A tryptophan on a helix of the target, a SpoIIAA-like protein from Pseudomonadota, is the landmark of the site where this nanobody sits. All structures and binding effects here are a model's plausible estimates, not measurements.

Target: MIAILPAPPHLAAFRFDGLLSGEDFDVCVGEVERRLATQPRINLFCDMTRHGGITLDALAKDMRYAFGHFGELGRYARCAIVTDRPWIAAIAGVEDAMLSHTEMRCFAPAQREAAMAWAREVPSGPR

Starting nanobody: QVQLQESGGGLVQAGGSLRLSCAASGRTDGLEAMAWFRQTPGKEREFVAAIDWGDDYKLYADSVKGRLTISRGNAKNTVSLQMNVLKPDDTAVYYCAAFIDEDNRIKFYWGQGTQVTVSS

Backbone model:
């Protein structure tokens, strides 16, 4: 299950409950596409703390699906991931070419408010 | 800064074994995990194995399960990769990585790599 969280126009924010499905990926893509219809660049926030556990395969699939669905790598400025083992999310990001254009940060659950604050900042130009 | 030094690479016959080692030094406060990646010419680096620095939880790529074992080494901030029943497909440069919590994010650092060559 995915919940879309309230966010400013330049941020797509999600909370993931339980294991991720192909339908969960479609919900993410739809929300991202909606935001990109009016914003040249956006940030992402992904709260995975209600997930039973994060897997490398699920994260790699999410990142590959989002990247493959949009042709412009510079459209994603920041990605904040909140999870019990942030280094697993970091590993998934290392294997994804998207990181050359997107600053990804992984946060422990105690740092959720810091993660959201960072994700809400207006995107700067490409780095 | 953080420095990583790999050792233990070399040439080995198929079916043989090698043990890689990596030591992290410098600003290692906040070390969350250490990992091994590998890269063959013309391909992106791929994940091999990782170990959580707090509770030793281990994660392996499917391609290496049962043959490769990650563990903490005897020295401080050291990780080892025991590689058994090696195949020619395991030939690659093996890179050590460290994942460190800095400024409310996970940063990762790479070693220079060590060559592993498995002959038929």
């Amino acid at each position: 299950m995915i919940a879309i969280l309230p966010a400013p126009p330049h941020l797509a924010a999600f909370r993931f409950d339980g294991l991720l499905s192909g339908e969960d990926f479609d919900v993410c893509v739809g929300e991202v596409e909606r935001r990109l219809a009016t914003q040249p660049r956006i940030n992402l926030f992904c709260d995975m703390t209600r997930h039973g556990g994060i897997t490398l395969d699920a994260l790699a699939k999410d990142m590959r699906y989002a990247f493959g669905h949009f042709g412009e790598l510079g459209r994603y400025a920041r990605c904040a991931i909140v999870t019990d083992r942030p280094w697993i999310a970091a590993i998934a990001g290392v294997e994804d070419a998207m990181l050359s254009h997107t600053e990804m940060r992984c946060f422990a659950p105690a740092q959720r408010e810091a993660a959201m604050a960072w994700a809400r900042e207006v995107p700067s130009g490409p780095r | 800064q953080v420095q990583l030094q790999e050792s233990g690479g070399g040439l080995v016959q198929a079916g043989g074994s090698l043990r890689l080692s990596c030591a992290a030094s410098g600003r290692t406060d906040g070390l969350e995990a250490m990992a091994w990646f590998r890269q063959t010419p013309g391909k992106e680096r791929e994940f091999v194995a990782a170990i959580d620095w707090g509770d030793d939880y281990k994660l392996y790529a499917d391609s290496v399960k049962g043959r490769l074992t990650i563990s903490r080494g005897n020295a401080k901030n050291t990780v080892s990769l025991q590689m058994n029943v090696l195949k020619p497909d395991d030939t690659a440069v093996y890179y050590c990585a460290a994942f460190i919590d800095e400024d409310n994010r996970i940063k990762f650092y790479w070693g220079q790599g060590t060559q592993v060559t498995v002959s038929s």

Numbering runs sequentially along each chain, not by an antibody scheme. The tryptophan is target W87, which binder A33, A50, D52, Y57, L59 and F99 initially touch. Target R85 pairs with binder D52 and D55, while CDR3 reaches toward a strand containing target C106. Each trial modifies the working design, the best so far.

Problem 1. Evaluate E to H at position 32 (CDR1) with D to Q at position 52 (CDR2): better binder, worse binder, or equivalent?

Solution. A worse binder is predicted, with no reliable pose. Binder E32 only grazes target W87, but D52 hydrogen-bonds to it and forms a salt bridge with target R85. Neutral glutamine cannot keep that charge pairing, though either replacement may be responsible. Both are dropped.

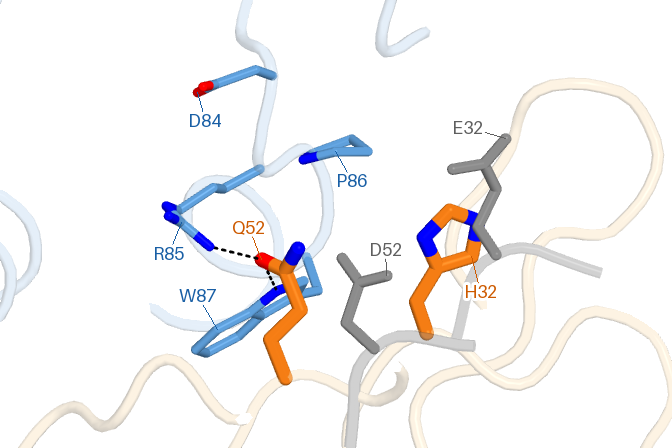
Positions 32 (E to H) and 52 (D to Q) near target R85 and W87, with old side chains gray, new ones orange and target residues blue. Dashes in these pictures mark polar contacts in a single prediction; a bond that most other predictions lack is treated as absent in the text.

Problem 2. Are E to H at position 32 and, in CDR2, Y to D at position 57 and L to I at position 59 bad news for binding?

Solution. Yes, predicted binding suffers greatly, and no dependable pose emerges. In the working design, Y57 lies against target R85 and W87, and L59 against W87 and I88. A short, charged aspartate and a reshaped neighbor may cover this patch poorly. The starting sequence stays.

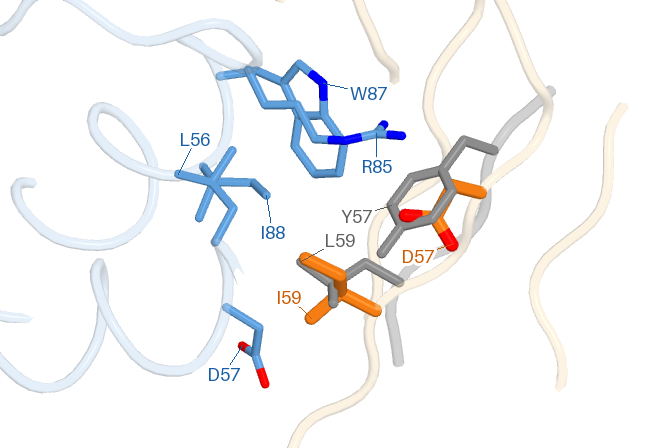
Positions 57 (Y to D) and 59 (L to I) near target R85, W87 and I88.

Problem 3. Consider Y to Q at position 57 with D to L at position 101 (CDR3). Are they worth making?

Solution. Probably, yes: a large gain is predicted. The pose shifts, and binder residue 57 leaves target R85 and W87 for L56. Whereas D101 hardly reaches target Q111, L101 rests on target P86, a plausible nonpolar match. Binder E32 also meets P86, and D62 pairs with target K61, although framework contacts with target V94 and E95 disappear. The credit cannot be divided, and both replacements enter the working design.

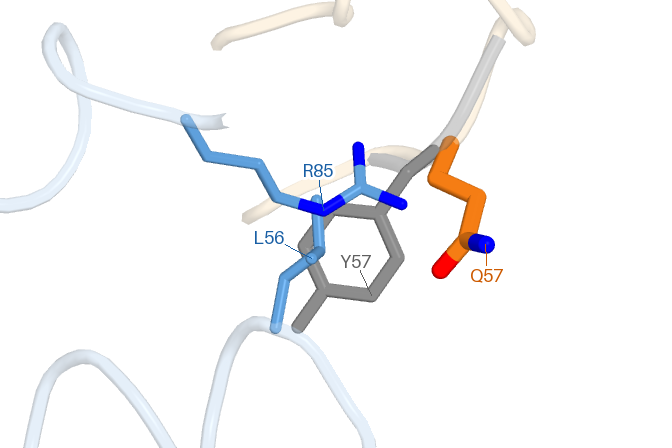
Position 57 (Y to Q) with target L56 and R85, the old binder laid onto the new pose.

Problem 4. What do Q to Y at position 57 and K to T at position 58, both in CDR2, do to affinity?

Solution. They reduce predicted affinity. The restored tyrosine abandons target L56 for R85 and W87, and T58 loses lysine's faint touch on L56. Salt bridges from binder D62 and K65 to target K61 and D57 also vanish, which may explain the decline. Neither replacement is kept.

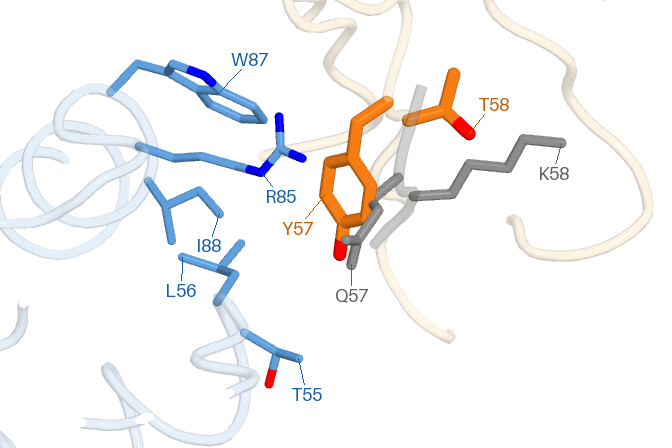
Positions 57 (Q to Y) and 58 (K to T) near target L56, R85 and W87.

Problem 5. Evaluate three CDR3 replacements, L to T at position 101, N to S at position 104 and F to G at position 108: better, worse, or equivalent?

Solution. Far worse, by prediction, with no trustworthy pose. Binder L101 covers target P86, F108 covers A90, and N104 hydrogen-bonds to target C106 and Q111. Shrinking all three probably removes too much of the loop's contact surface. The working design stands.

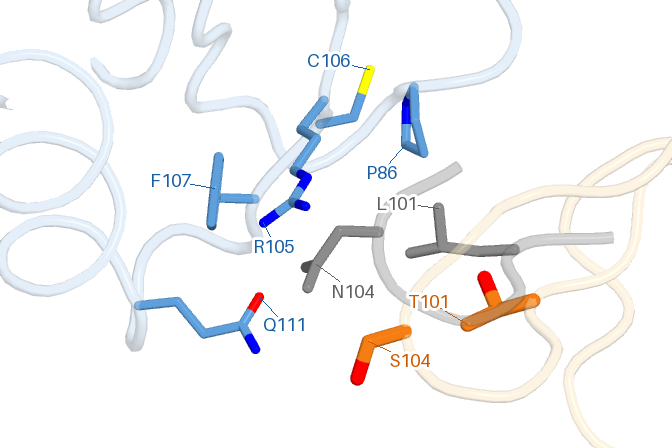
Positions 101 (L to T) and 104 (N to S) near target P86, C106 and Q111.

Problem 6. Are Q to Y at position 57, N to G at position 104 and K to H at position 107 (CDR3) bad news?

Solution. Yes, binding is expected to weaken. Tyrosine again trades target L56 for R85 and W87. Binder G104 merely brushes the strand, losing asparagine's packing and hydrogen bonds, although binder I106 picks up a backbone bond with target C106. Neither residue at binder position 107 makes steady contact, so the other replacements are likelier causes. All are discarded.

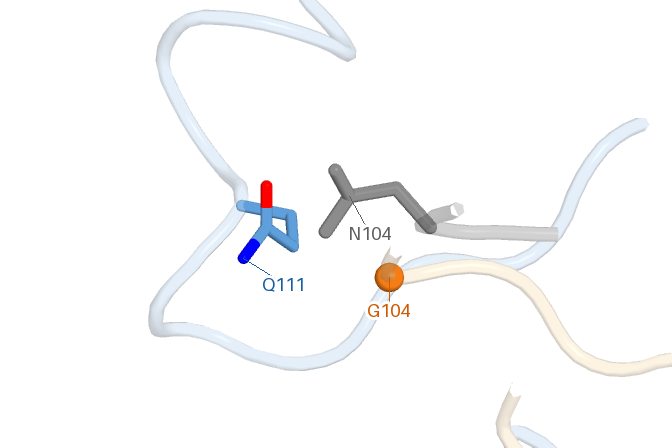
Position 104 (N to G) with target Q111, the old binder laid onto the new pose.

Problem 7. Is it worth combining D to S at position 52, D to G at position 55 (CDR2) and N to T at position 104?

Solution. Not for binding: essentially no change is expected. The salt bridges to target R85 disappear, yet S52 still touches W87. T104 loses the hydrogen bond to target Q111 but keeps the backbone pairing with C106. New contacts from framework F37 and F47 around target V94 and E95 may compensate. The salt bridges therefore look dispensable in this combination, but the working design stays.

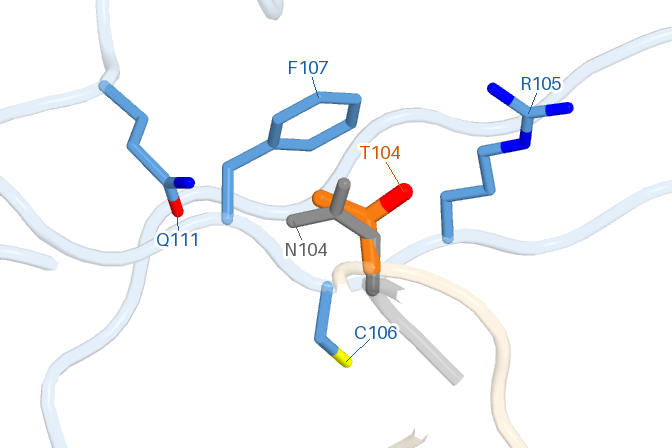
Position 104 (N to T) beside target R105, C106, F107 and Q111.

Problem 8. What do E to Q at position 32, N to F at position 104 and F to R at position 108 do to affinity?

Solution. They raise it in the prediction. Binder Q32 contacts target P86 and W87 as glutamate does. F104 gives up asparagine's side-chain hydrogen bonds but retains the backbone pairing with target C106, and its broad ring may suit target R105 and F107. R108 replaces packing on target A90 with a hydrogen bond to its backbone. Although binder D62 loses its salt bridge, the set is carried forward.

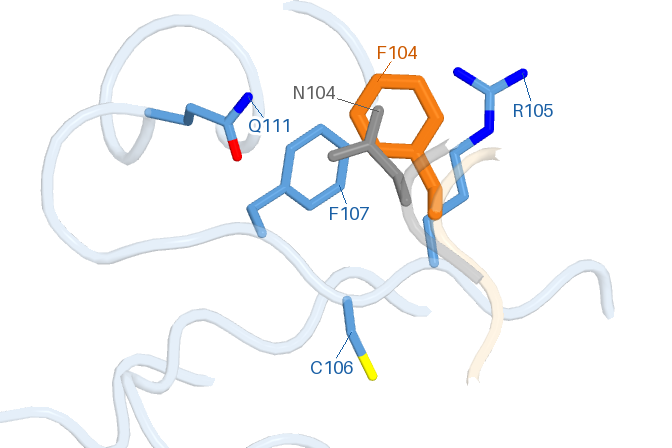
Position 104 (N to F) beside target R105, C106, F107 and Q111.

Problem 9. Evaluate Q to R at position 57, L to R at position 59 and F to A at position 99 (CDR3): better, worse, or equivalent?

Solution. A much worse binder is predicted, without a credible pose. Binder Q57 and L59 touch target L56, while F99 spans W87, A90 and I91. Removing that ring and placing long, charged side chains near a largely nonpolar patch could each be costly. None is adopted.

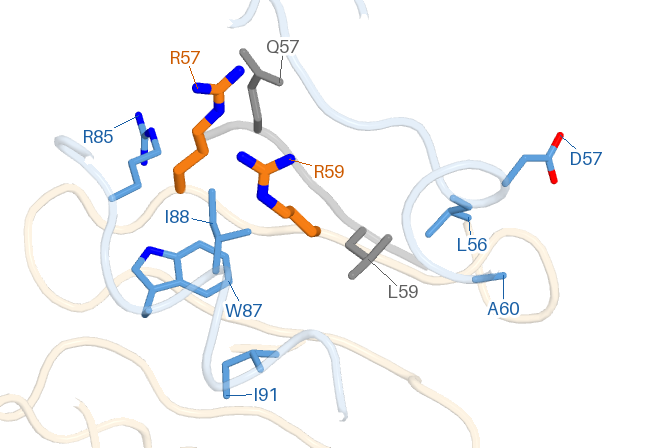
Positions 57 (Q to R) and 59 (L to R) near target L56, D57 and W87.

Problem 10. Are A to V at position 33 (CDR1) and, in CDR3, R to Q at position 105 and I to G at position 106 bad news?

Solution. Yes, computed binding falls sharply and the pose is uncertain. Valine may crowd target W87 where alanine fits. Glutamine cannot maintain binder R105's salt bridge with target E95, and glycine removes the side chain covering target P86, W87 and A90. The working design is unchanged.

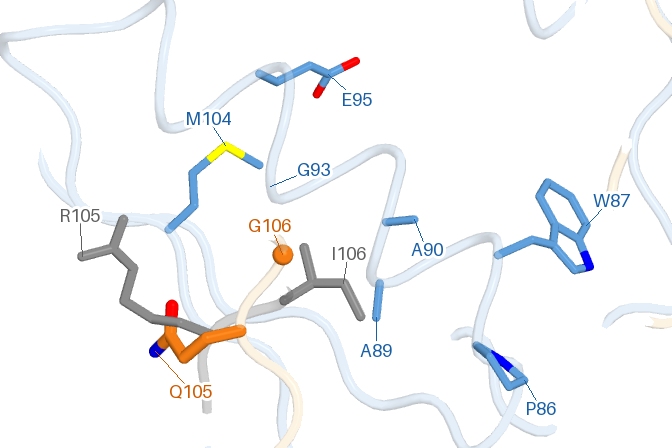
Positions 105 (R to Q) and 106 (I to G) near target P86, W87, A90 and E95.

Problem 11. Are F to E at position 104 and I to L at position 106 worth making?

Solution. Probably not; binding is predicted to fall. E104 keeps the same strand contacts, though with less nonpolar surface. L106 still touches target P86 and W87 but misses A90, and binder Q32 loses W87. Thinner coverage of the helix may contribute. Both replacements are set aside.

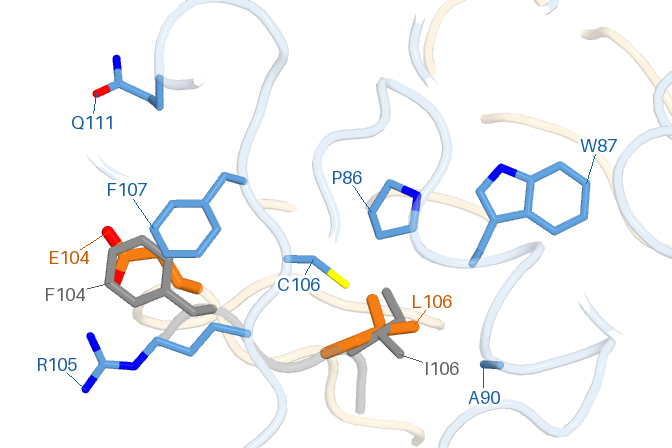
Positions 104 (F to E) and 106 (I to L) near target P86, W87, A90 and F107.

Problem 12. What do A to L at position 50 (CDR2) and F to I at position 104 do to affinity?

Solution. They greatly reduce modelled affinity, leaving no reliable pose. Binder A50 sits against target W87, where leucine may not fit. Isoleucine also removes the ring lying on target R105 and F107, so crowding is only one possible cause. Neither is retained.

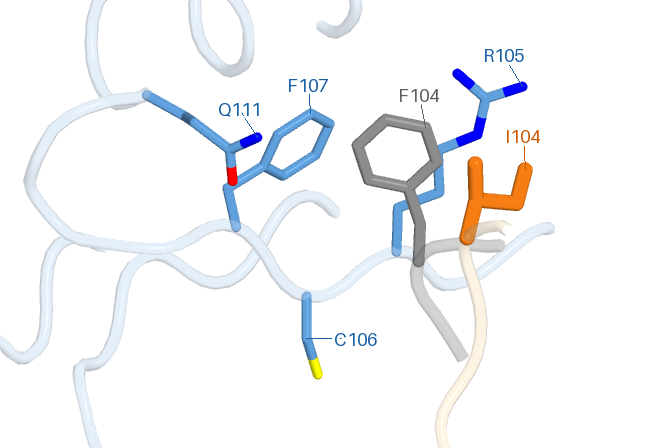
Position 104 (F to I) beside target R105, C106 and F107.

Problem 13. Evaluate W to Q at position 53 (CDR2), R to K at position 105 and I to M at position 106: better, worse, or equivalent?

Solution. A better binder is predicted. Position 53 has no steady contact either way. Binder K105 loses the salt bridge to target E95 and only skims E103 and M104. M106 covers target P86, W87 and A90 as isoleucine does, and binder L59 now reaches target I91. Flexible methionine may fit more snugly, but the contacts do not clearly explain the gain. All three join the working design.

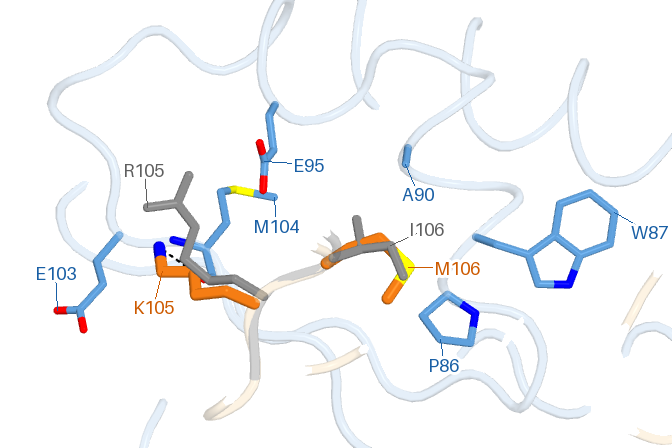
Positions 105 (R to K) and 106 (I to M) near target P86, W87, A90 and E95.

Problem 14. Are L to G at position 59 and F to Y at position 104 bad news?

Solution. Yes, predicted binding drops steeply. Y104 preserves phenylalanine's contacts, whereas G59 retains only a trace of contact with target L56 and loses D57, W87 and I91. The missing leucine is the likelier cause. The working design stays.

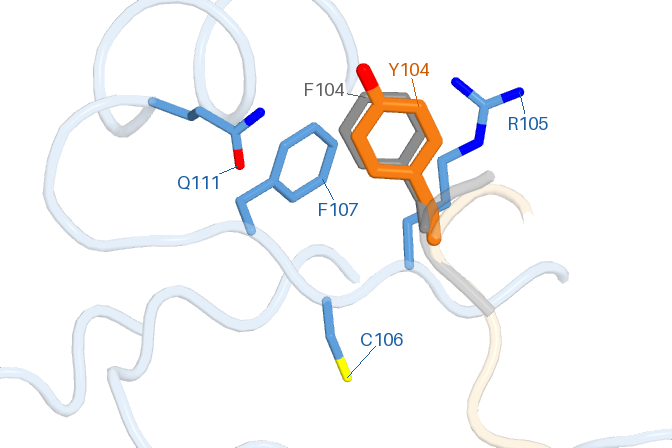
Position 104 (F to Y) beside target R105, C106 and F107.

Problem 15. Are A to L at position 33, L to I at position 59 and L to Y at position 101 worthwhile?

Solution. Probably not; a large loss is predicted. L33 adds contact with target I91, and Y101 turns light touches on target P86 and C106 into packing, with a hydrogen bond to the C106 backbone. However, the pose shifts: I59 loses target D57 and I91, and binder Q32, A50 and Q57 lose P86, W87 and L56, respectively. The added bulk may displace the binder. None is kept.

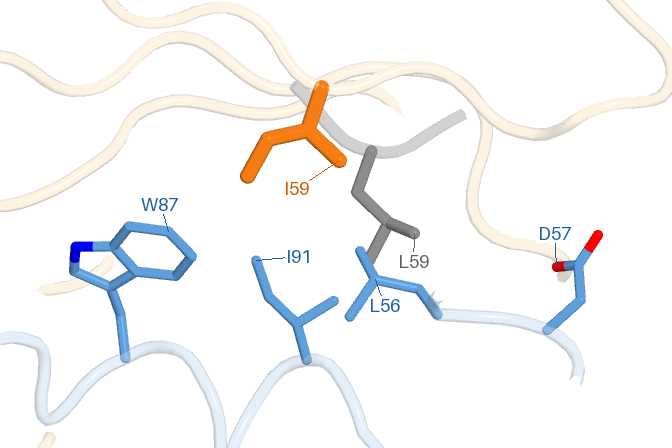
Position 59 (L to I) near target L56, D57, W87 and I91.

Problem 16. What do L to P at position 59, F to Y at position 99 and R to G at position 108 do to affinity?

Solution. Predicted affinity falls heavily, and no convincing pose remains. Proline may distort the backbone where L59 meets target W87. Tyrosine brings a hydroxyl to F99's nonpolar patch, and glycine cannot supply arginine's hydrogen bond to target A90. All are dropped.

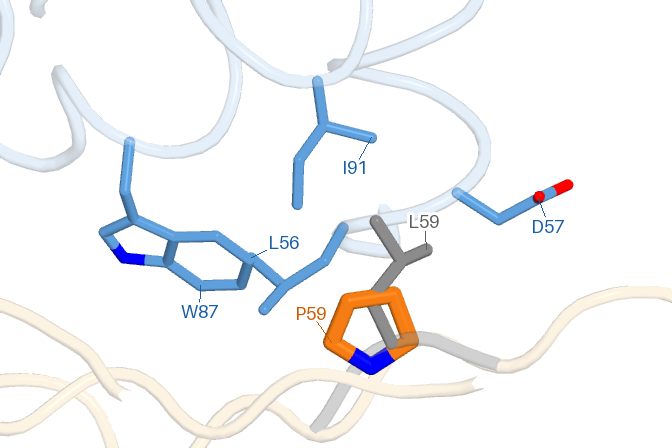
Position 59 (L to P) near target L56, D57, W87 and I91.

The best design comes from trial 13 and includes the replacements from trials 3 and 8. It is predicted to bind far better than the start, with a confidently modelled interface.

Final nanobody: QVQLQESGGGLVQAGGSLRLSCAASGRTDGLQAMAWFRQTPGKEREFVAAIDQGDDQKLYADSVKGRLTISRGNAKNTVSLQMNVLKPDDTAVYYCAAFILEDFKMKRYWGQGTQVTVSS

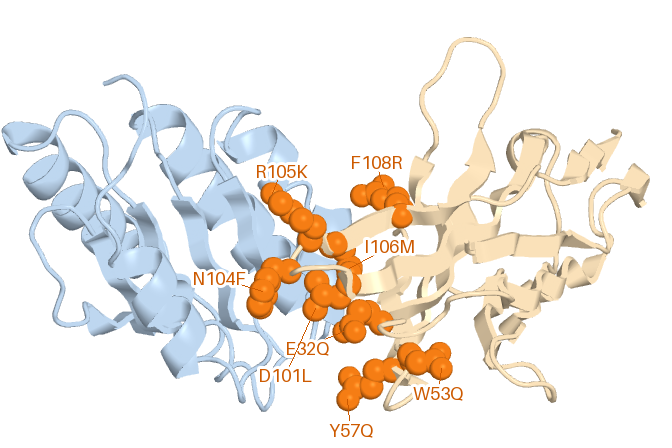
The final complex, with the target pale blue, the binder pale orange and side chains that differ from the start as orange spheres.

The predictions favor a close, largely nonpolar enclosure of target W87 and its neighbors P86, A90 and I91. On the binder, that means alanines at 33 and 50, leucine at 59, phenylalanine at 99 and methionine at 106. Glutamine at 57 with leucine at 101 is favored, as is the combination of glutamine at 32, phenylalanine at 104 along the target strand and arginine at 108 reaching the A90 backbone. Binder D52 and D55 complement target R85, although those salt bridges appear negotiable.

The predictions discourage enlarging the alanines, replacing L59 or F99, and cutting the contacting CDR3 side chains down to glycine. Because every trial combines replacements, these single-position preferences remain inferences.